How does a binder grip a surface where greasy side chains lie among charged groups and exposed backbone? It has to cover the hydrophobic parts while giving partners to the polar atoms that lose their water. That is the problem posed by this site on a STAS/SEC14 domain-containing protein from Colwelliaceae.

Target sequence: MKHRLSFGQFNLLSNNIVEVVVDEGIVMDLEMVDECHHFIQSRFCNNFAMLINKVNHYTYSYEAKLSVASYAHLKAIAFVYYSKEAQQISNNLQALRAIDKWNCRVFSGLELGWQQAYNWLQSELQTVKIKVE

Starting minibinder, 70 residues: SLRKATPAERAAYTALVREGAPGMTVGQLDALESFFERMADETDDPDDFIFYFDLYTNVRGYNKIAKKNQ

Structure prediction before any mutation:
Amino acid sequence: MKHRLSFGQFNLLSNNIVEVVVDEGIVMDLEMVDECHHFIQSRFCNNFAMLINKVNHYTYSYEAKLSVASYAHLKAIAFVYYSKEAQQISNNLQALRAIDKWNCRVFSGLELGWQQAYNWLQSELQTVKIKVE
Amino acid sequence: SLRKATPAERAAYTALVREGAPGMTVGQLDALESFFERMADETDDPDDFIFYFDLYTNVRGYNKIAKKNQ
């Protein structure tokens, strides 16, 4: 199920996994992060995971870099990149946010990485469910 | 399904299957990008959506490379 926000498309891939496709040329700012926050809160009340699809080129303001992916129930993040530039942006973001100890992985979408990312996110969410029992 | 493809889309899909995306032309990649996006948009089946959307973004990634090289 697709949902349109001001800066991108959010695809609900399963009950607990959302794919984010930010539009070409966007510079993510705090207002867009706030919009994303409200959407996520309205849709996910339990453990969830995000697939960040970087098929389109976009960047972040410094303030947005500090605020993205700050959700209590976010258990895993997969970054799927389609260019060296997107890979580098993701790596710089992860380095800046290293203190937050994200459970995250990067995958090349040109090398079948999207399916691997989706499967990895499912696995991470299933592991959490098994521990609760 | 290829039944929903135009002749140009079907020809591009055949080339994708036989030769892969890295060597395809912008015209072929445009046709595939449009077809896979349409198939992902039209399906109610979650497994079909995942299949077609993955192909869509993969082809779009290669299309950006091909356009950069023009």

The structures here are computed, so every effect on binding is a prediction rather than a measurement.

The binder meets the target mainly through its third helix, where all substitutions lie unless noted otherwise. Each variant is made from, and compared with, the template: the best design so far, beginning with the starting sequence.

## Variant 1: N58D

Binder N58 hydrogen-bonds to the backbone of target G109. What happens when N58D turns its amide into an acid?

Result: The variant scores below the template and has no reliable modelled pose. Aspartate cannot donate a hydrogen bond as asparagine does, and its charge may sit badly against this loop.

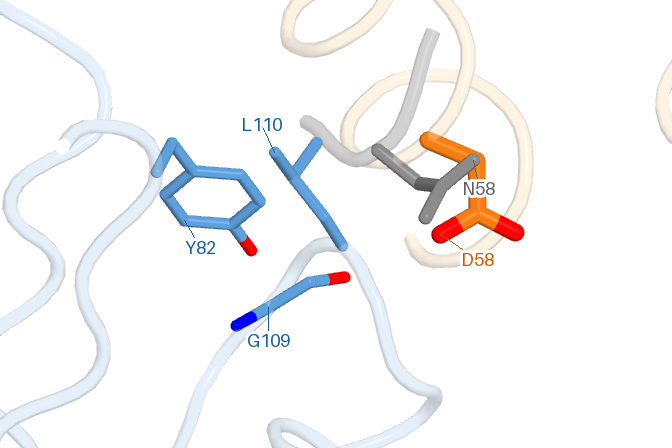
N58D laid onto the template's pose, with the old side chain gray, the new one orange, and target Y82, G109 and L110 blue. Here and below, any dashes link polar atoms that lie close in one sampled model; the text counts only contacts that most of the models share.

## Variant 2: D54L and T57V

Binder D54 rests against target W114, while binder T57 touches target V55 and hydrogen-bonds to Y82. How does the more hydrophobic pair, D54L and T57V, fare?

Result: This is a poorer predicted binder, with no dependable placement on the target. Lost polar interactions may be responsible, though the two substitutions cannot be separated.

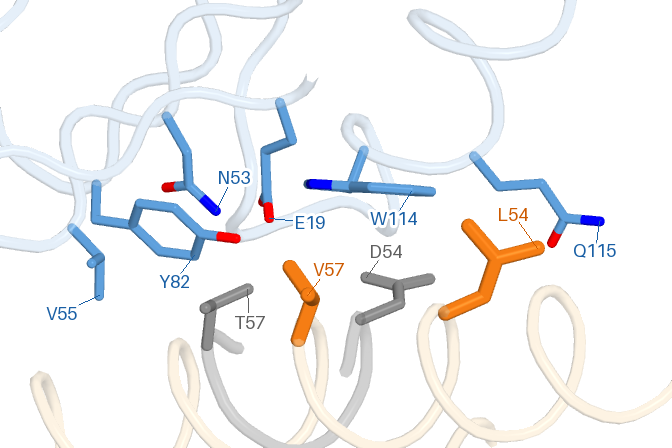
D54L and T57V near target V55, Y82, W114 and Q115.

## Variant 3: D41S

On the binder's second helix, D41 forms a salt bridge with target K2. What does the shorter, neutral side chain of D41S do?

Result: The variant underperforms in silico, and its position is uncertain. Serine cannot form the salt bridge, which this template may rely on.

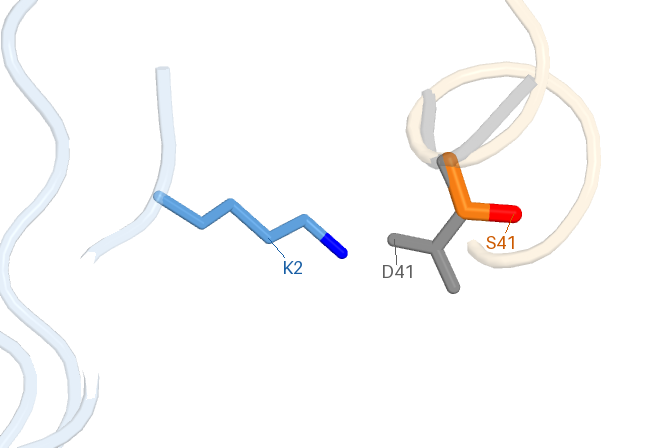
D41S laid onto the template's pose beside target K2.

## Variant 4: T57K

Binder T57 lies against target V55 and Y82, hydrogen-bonding to the latter. How does the site respond to the long, positive side chain of T57K?

Result: The modelled interface deteriorates, leaving no trustworthy contacts to inspect. Lysine may be too long for this space and costly to strip of water.

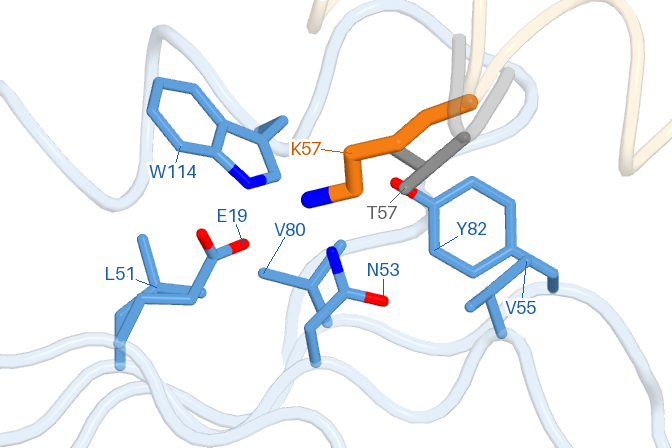
T57K laid onto the template's pose among target N53, V55, Y82 and W114.

## Variant 5: D41S and N58H

Binder D41 pairs with target K2, and binder N58 bonds to the backbone of target G109. What if D41S is combined with the ring of N58H?

Result: The pair scores below the template, without a settled pose. D41S is already unfavorable alone, so histidine's own effect is unknown.

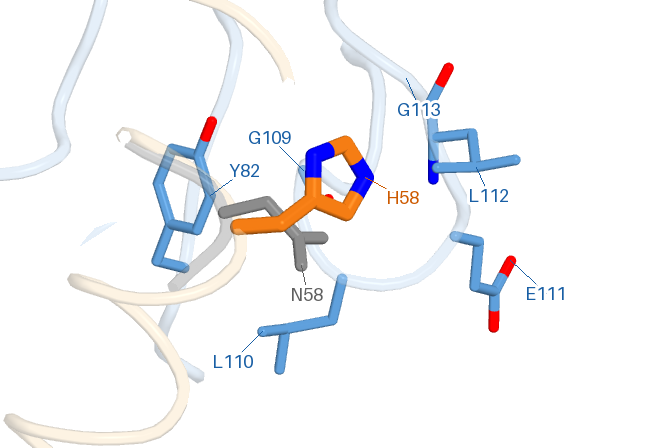
N58H beside target Y82 and the stretch from G109 to G113.

## Variant 6: T57P

Binder T57 contacts target V55 and Y82 from within a helix. What follows when T57P puts proline there?

Result: The design is a poorer predicted binder and cannot be placed with confidence. Proline lacks both the hydroxyl and a backbone NH, so it probably loses the bond to target Y82 and strains the helix.

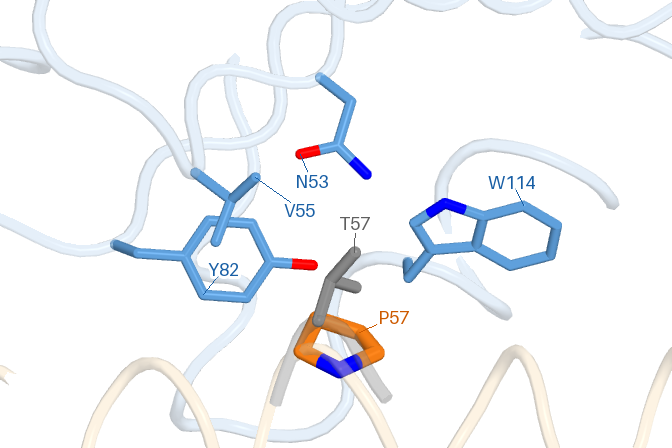
T57P laid onto the template's pose near target N53, V55, Y82 and W114.

## Variant 7: N58A

Binder N58 offers its amide to the backbone of target G109. What happens when N58A leaves only a methyl group?

Result: The modelled interface improves greatly, and this variant becomes the template. A58 only grazes target Y82, G109, L110 and L112. Binder R18 and D54 now pack against target L112, and binder I50 against target Q115, while some packing on target N11, V21 and V55 is lost. A small side chain apparently lets the binder settle against the loop, which may be worth more than the hydrogen bond.

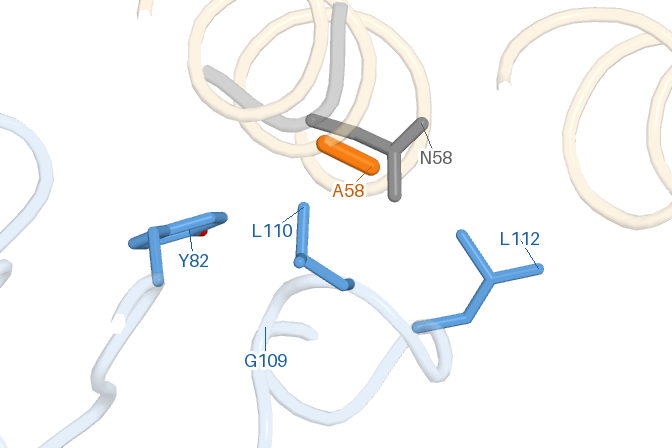
N58A facing target Y82, G109, L110 and L112.

## Variant 8: R18K and A58N

From the binder's first helix, R18 touches target L112 and engages E111 through a salt bridge and a backbone hydrogen bond. Binder A58 skims the same loop. How do R18K and the reversal A58N perform together?

Result: They score far below the template. K18 holds no steady contact, and N58 bonds to the backbone of target G109 and L110. Binder D54 loses a backbone bond to target W114, and binder L55 leaves target L112. Asparagine may again be propping the helix away, though R18K could share the blame.

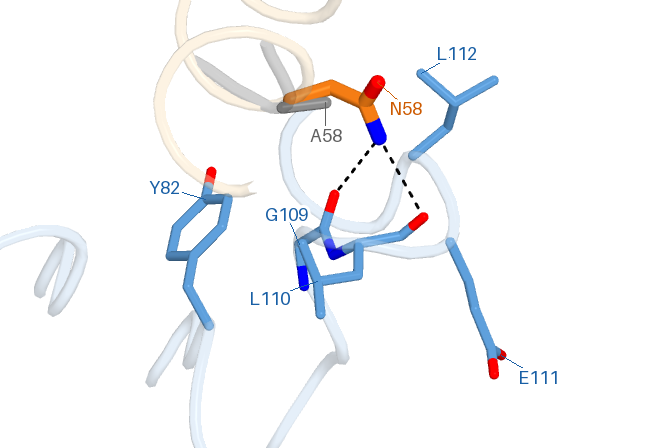
A58N beside target Y82 and the loop from G109 to L112.

## Variant 9: D54S

Binder D54 nestles against target L112, W114 and Q115 and hydrogen-bonds to the W114 backbone. How does a smaller polar group, D54S, compare?

Result: It underperforms badly in silico. Serine still touches target W114 and Q115 but loses L112 and the backbone bond, probably because it is too short. New contacts elsewhere, including a salt bridge from binder E37 to target K2, do not compensate.

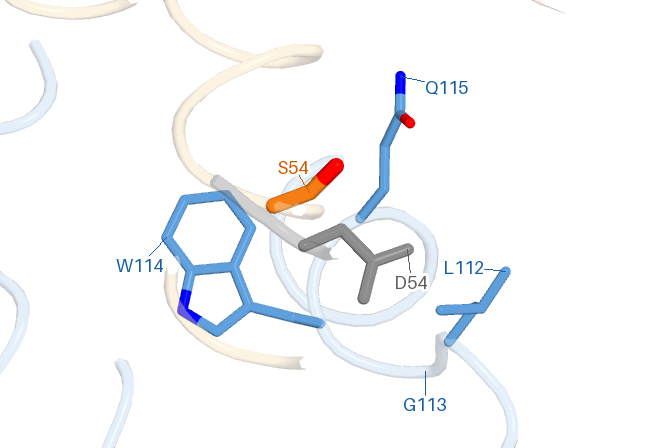
D54S with target L112, G113, W114 and Q115.

## Variant 10: L55R

Binder L55 meets target L112, leucine against leucine. What is the effect of introducing a charge with L55R?

Result: The modelled interface deteriorates sharply, and no reliable pose emerges. Arginine's long, charged side chain is likely a poor match for this hydrophobic contact.

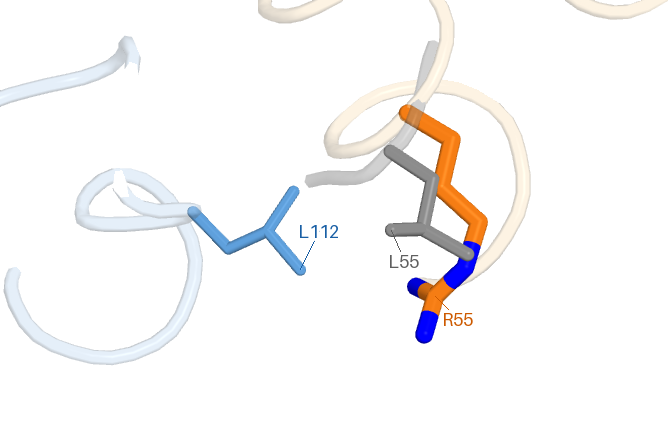
L55R next to target L112.

## Variant 11: I65V

Binder I65 only brushes target Y82 and L110. Does trimming one carbon with I65V matter?

Result: The variant is a much poorer predicted binder, with an uncertain placement. Such light contacts do not explain so large an effect.

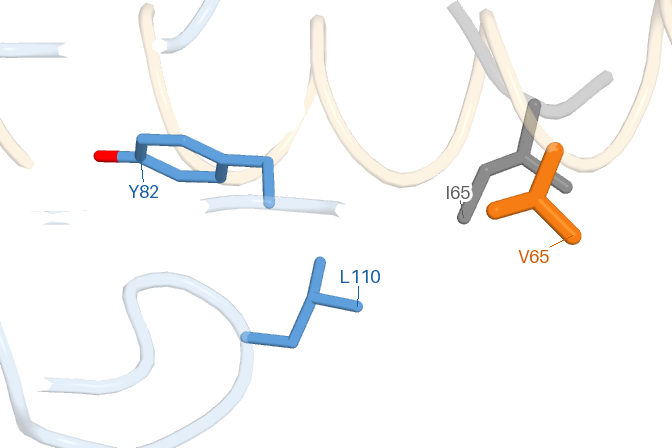
I65V near target Y82 and L110.

## Variant 12: D54S and T57R

Binder D54 bonds to the backbone of target W114. In this template, binder T57 hydrogen-bonds to target N53 and Y82 and lies against Y82 and W114. What do D54S and T57R do together?

Result: The combination scores far below the template and yields no dependable pose. Arginine may crowd the site, but D54S is very costly even alone.

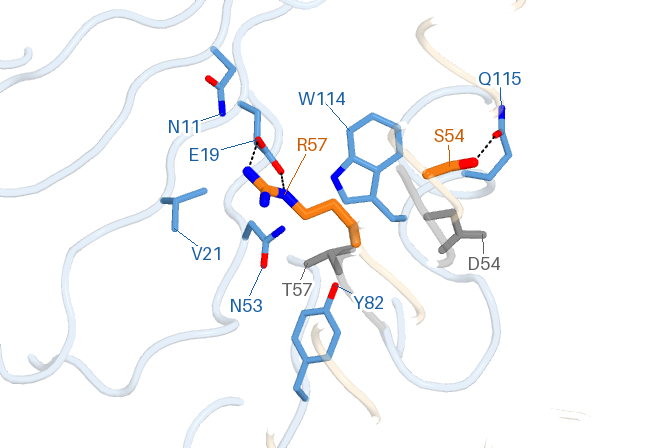
D54S and T57R among target E19, N53, Y82, W114 and Q115.

## Variant 13: F51Y and D54A

Binder F51 just reaches target Q115, while binder D54 contacts target L112, W114 and Q115. What comes of adding a hydroxyl with F51Y and removing a carboxylate with D54A?

Result: The modelled interface deteriorates markedly. Y51 remains peripheral, and A54 loses both target L112 and the W114 backbone bond. The resemblance to D54S points to position 54, although neither substitution is isolated.

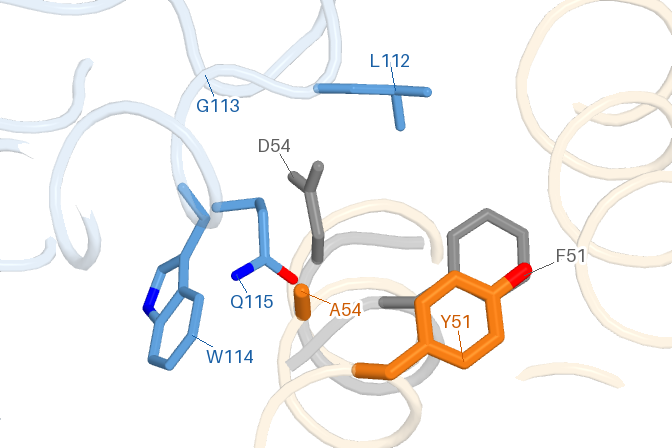
F51Y and D54A with target L112, G113, W114 and Q115.

## Variant 14: D54N

Binder D54 holds its carboxylate against the backbone of target W114. How does the similarly sized amide of D54N fare?

Result: It outperforms the template in silico and is carried forward alongside N58A. N54 keeps aspartate's contacts and adds a hydrogen bond to the backbone of target Q115, while binder I65 now packs against target L110. The amide probably offers the same reach without the cost of burying a charge.

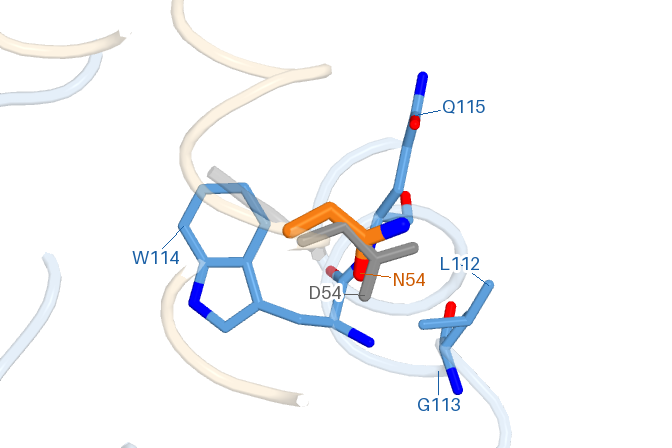
D54N against target L112, G113, W114 and Q115.

## Variant 15: D41Y

On the second helix, binder D41 now makes only glancing contact with target K2. What does the aromatic ring of D41Y change?

Result: The variant scores about level with the template, which stays as it is. Tyrosine lies along target K2 and hydrogen-bonds to N11, perhaps just offsetting the lost charge attraction.

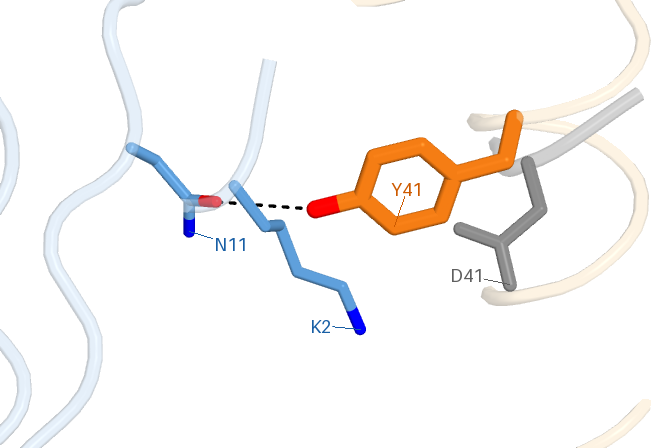
D41Y beside target K2 and N11.

## Variant 16: Y62N and K64L

Binder Y62 covers target L110 and bonds to its backbone. Binder K64 forms a salt bridge with target E24, touches V55 and hydrogen-bonds to N56. What happens with Y62N and K64L?

Result: This is a far poorer predicted binder. Both new side chains make only faint contact, and binder N54 loses its bond to target W114, although binder R60 gains one to target N56. Either substitution, or both, may loosen this end of the helix.

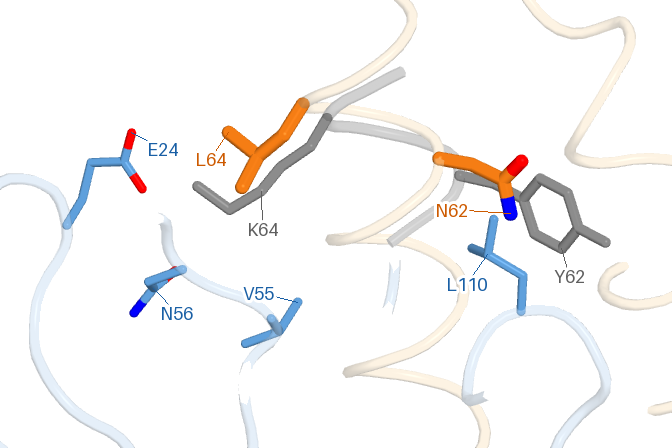
Y62N and K64L near target E24, V55, N56 and L110.

## Variant 17: A8E and F53R

Binder A8, on the first helix, has no steady target contact, while binder F53 leans on target E19 and W114. How do two new charges, A8E and F53R, perform?

Result: The modelled interface improves, and both substitutions enter the template. R53 forms a salt bridge with target E19 and still lies against W114, whereas E8 finds no lasting partner. Arginine is the likelier contributor, since it suits both an acid and an aromatic ring, but it is not tested alone.

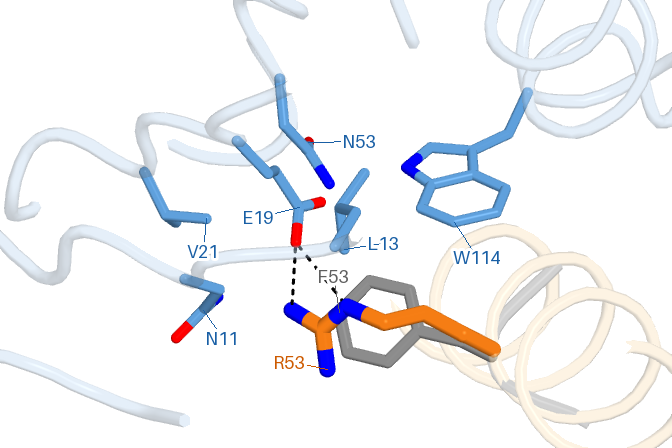
F53R among target E19, V21, N53 and W114.

## The final design

The best design carries A8E, F53R, D54N and N58A. It is a far better predicted binder than the start, with a confidently modelled interface.

Final sequence: SLRKATPEERAAYTALVREGAPGMTVGQLDALESFFERMADETDDPDDFIFYRNLYTAVRGYNKIAKKNQ

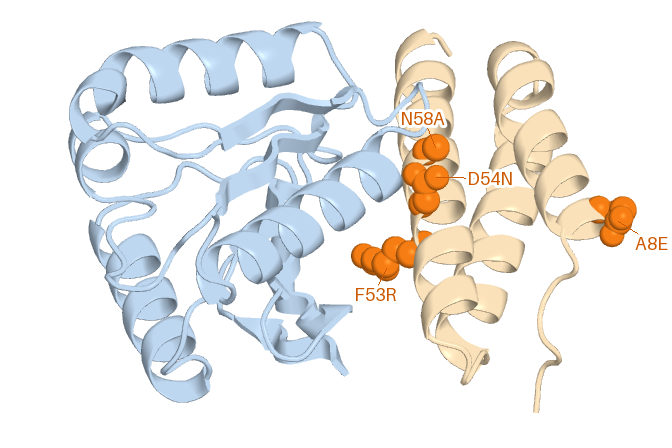
The final complex, with the target pale blue, the binder pale orange and the side chains that differ from the start as orange spheres.

## What this target wants

The predictions favor a helix fitted closely to the target stretch from G109 to Q115. Binder position 58 does best with a small alanine, and position 54 with an asparagine that reaches the backbone of target W114 and Q115. Threonine at binder position 57 bonds to target N53 and Y82, and arginine at binder position 53 appears to suit target E19 and W114.

Hydrophobic packing surrounds this center: binder F49 on target L13, binder I50 on target W114 and Y118, binder L55 and the chain of R18 on target L112, and binder Y62 and I65 on target L110. Farther out, binder D41, K64 and K68 pair with target K2, E24 and E85, respectively, though tyrosine also serves at position 41.

In the binder, the predictions disfavor aspartate or asparagine at 58, a shortened side chain at 54, lysine or proline at 57, arginine at 55, serine at 41, valine at 65, and giving up the contacts of Y62 and K64 together.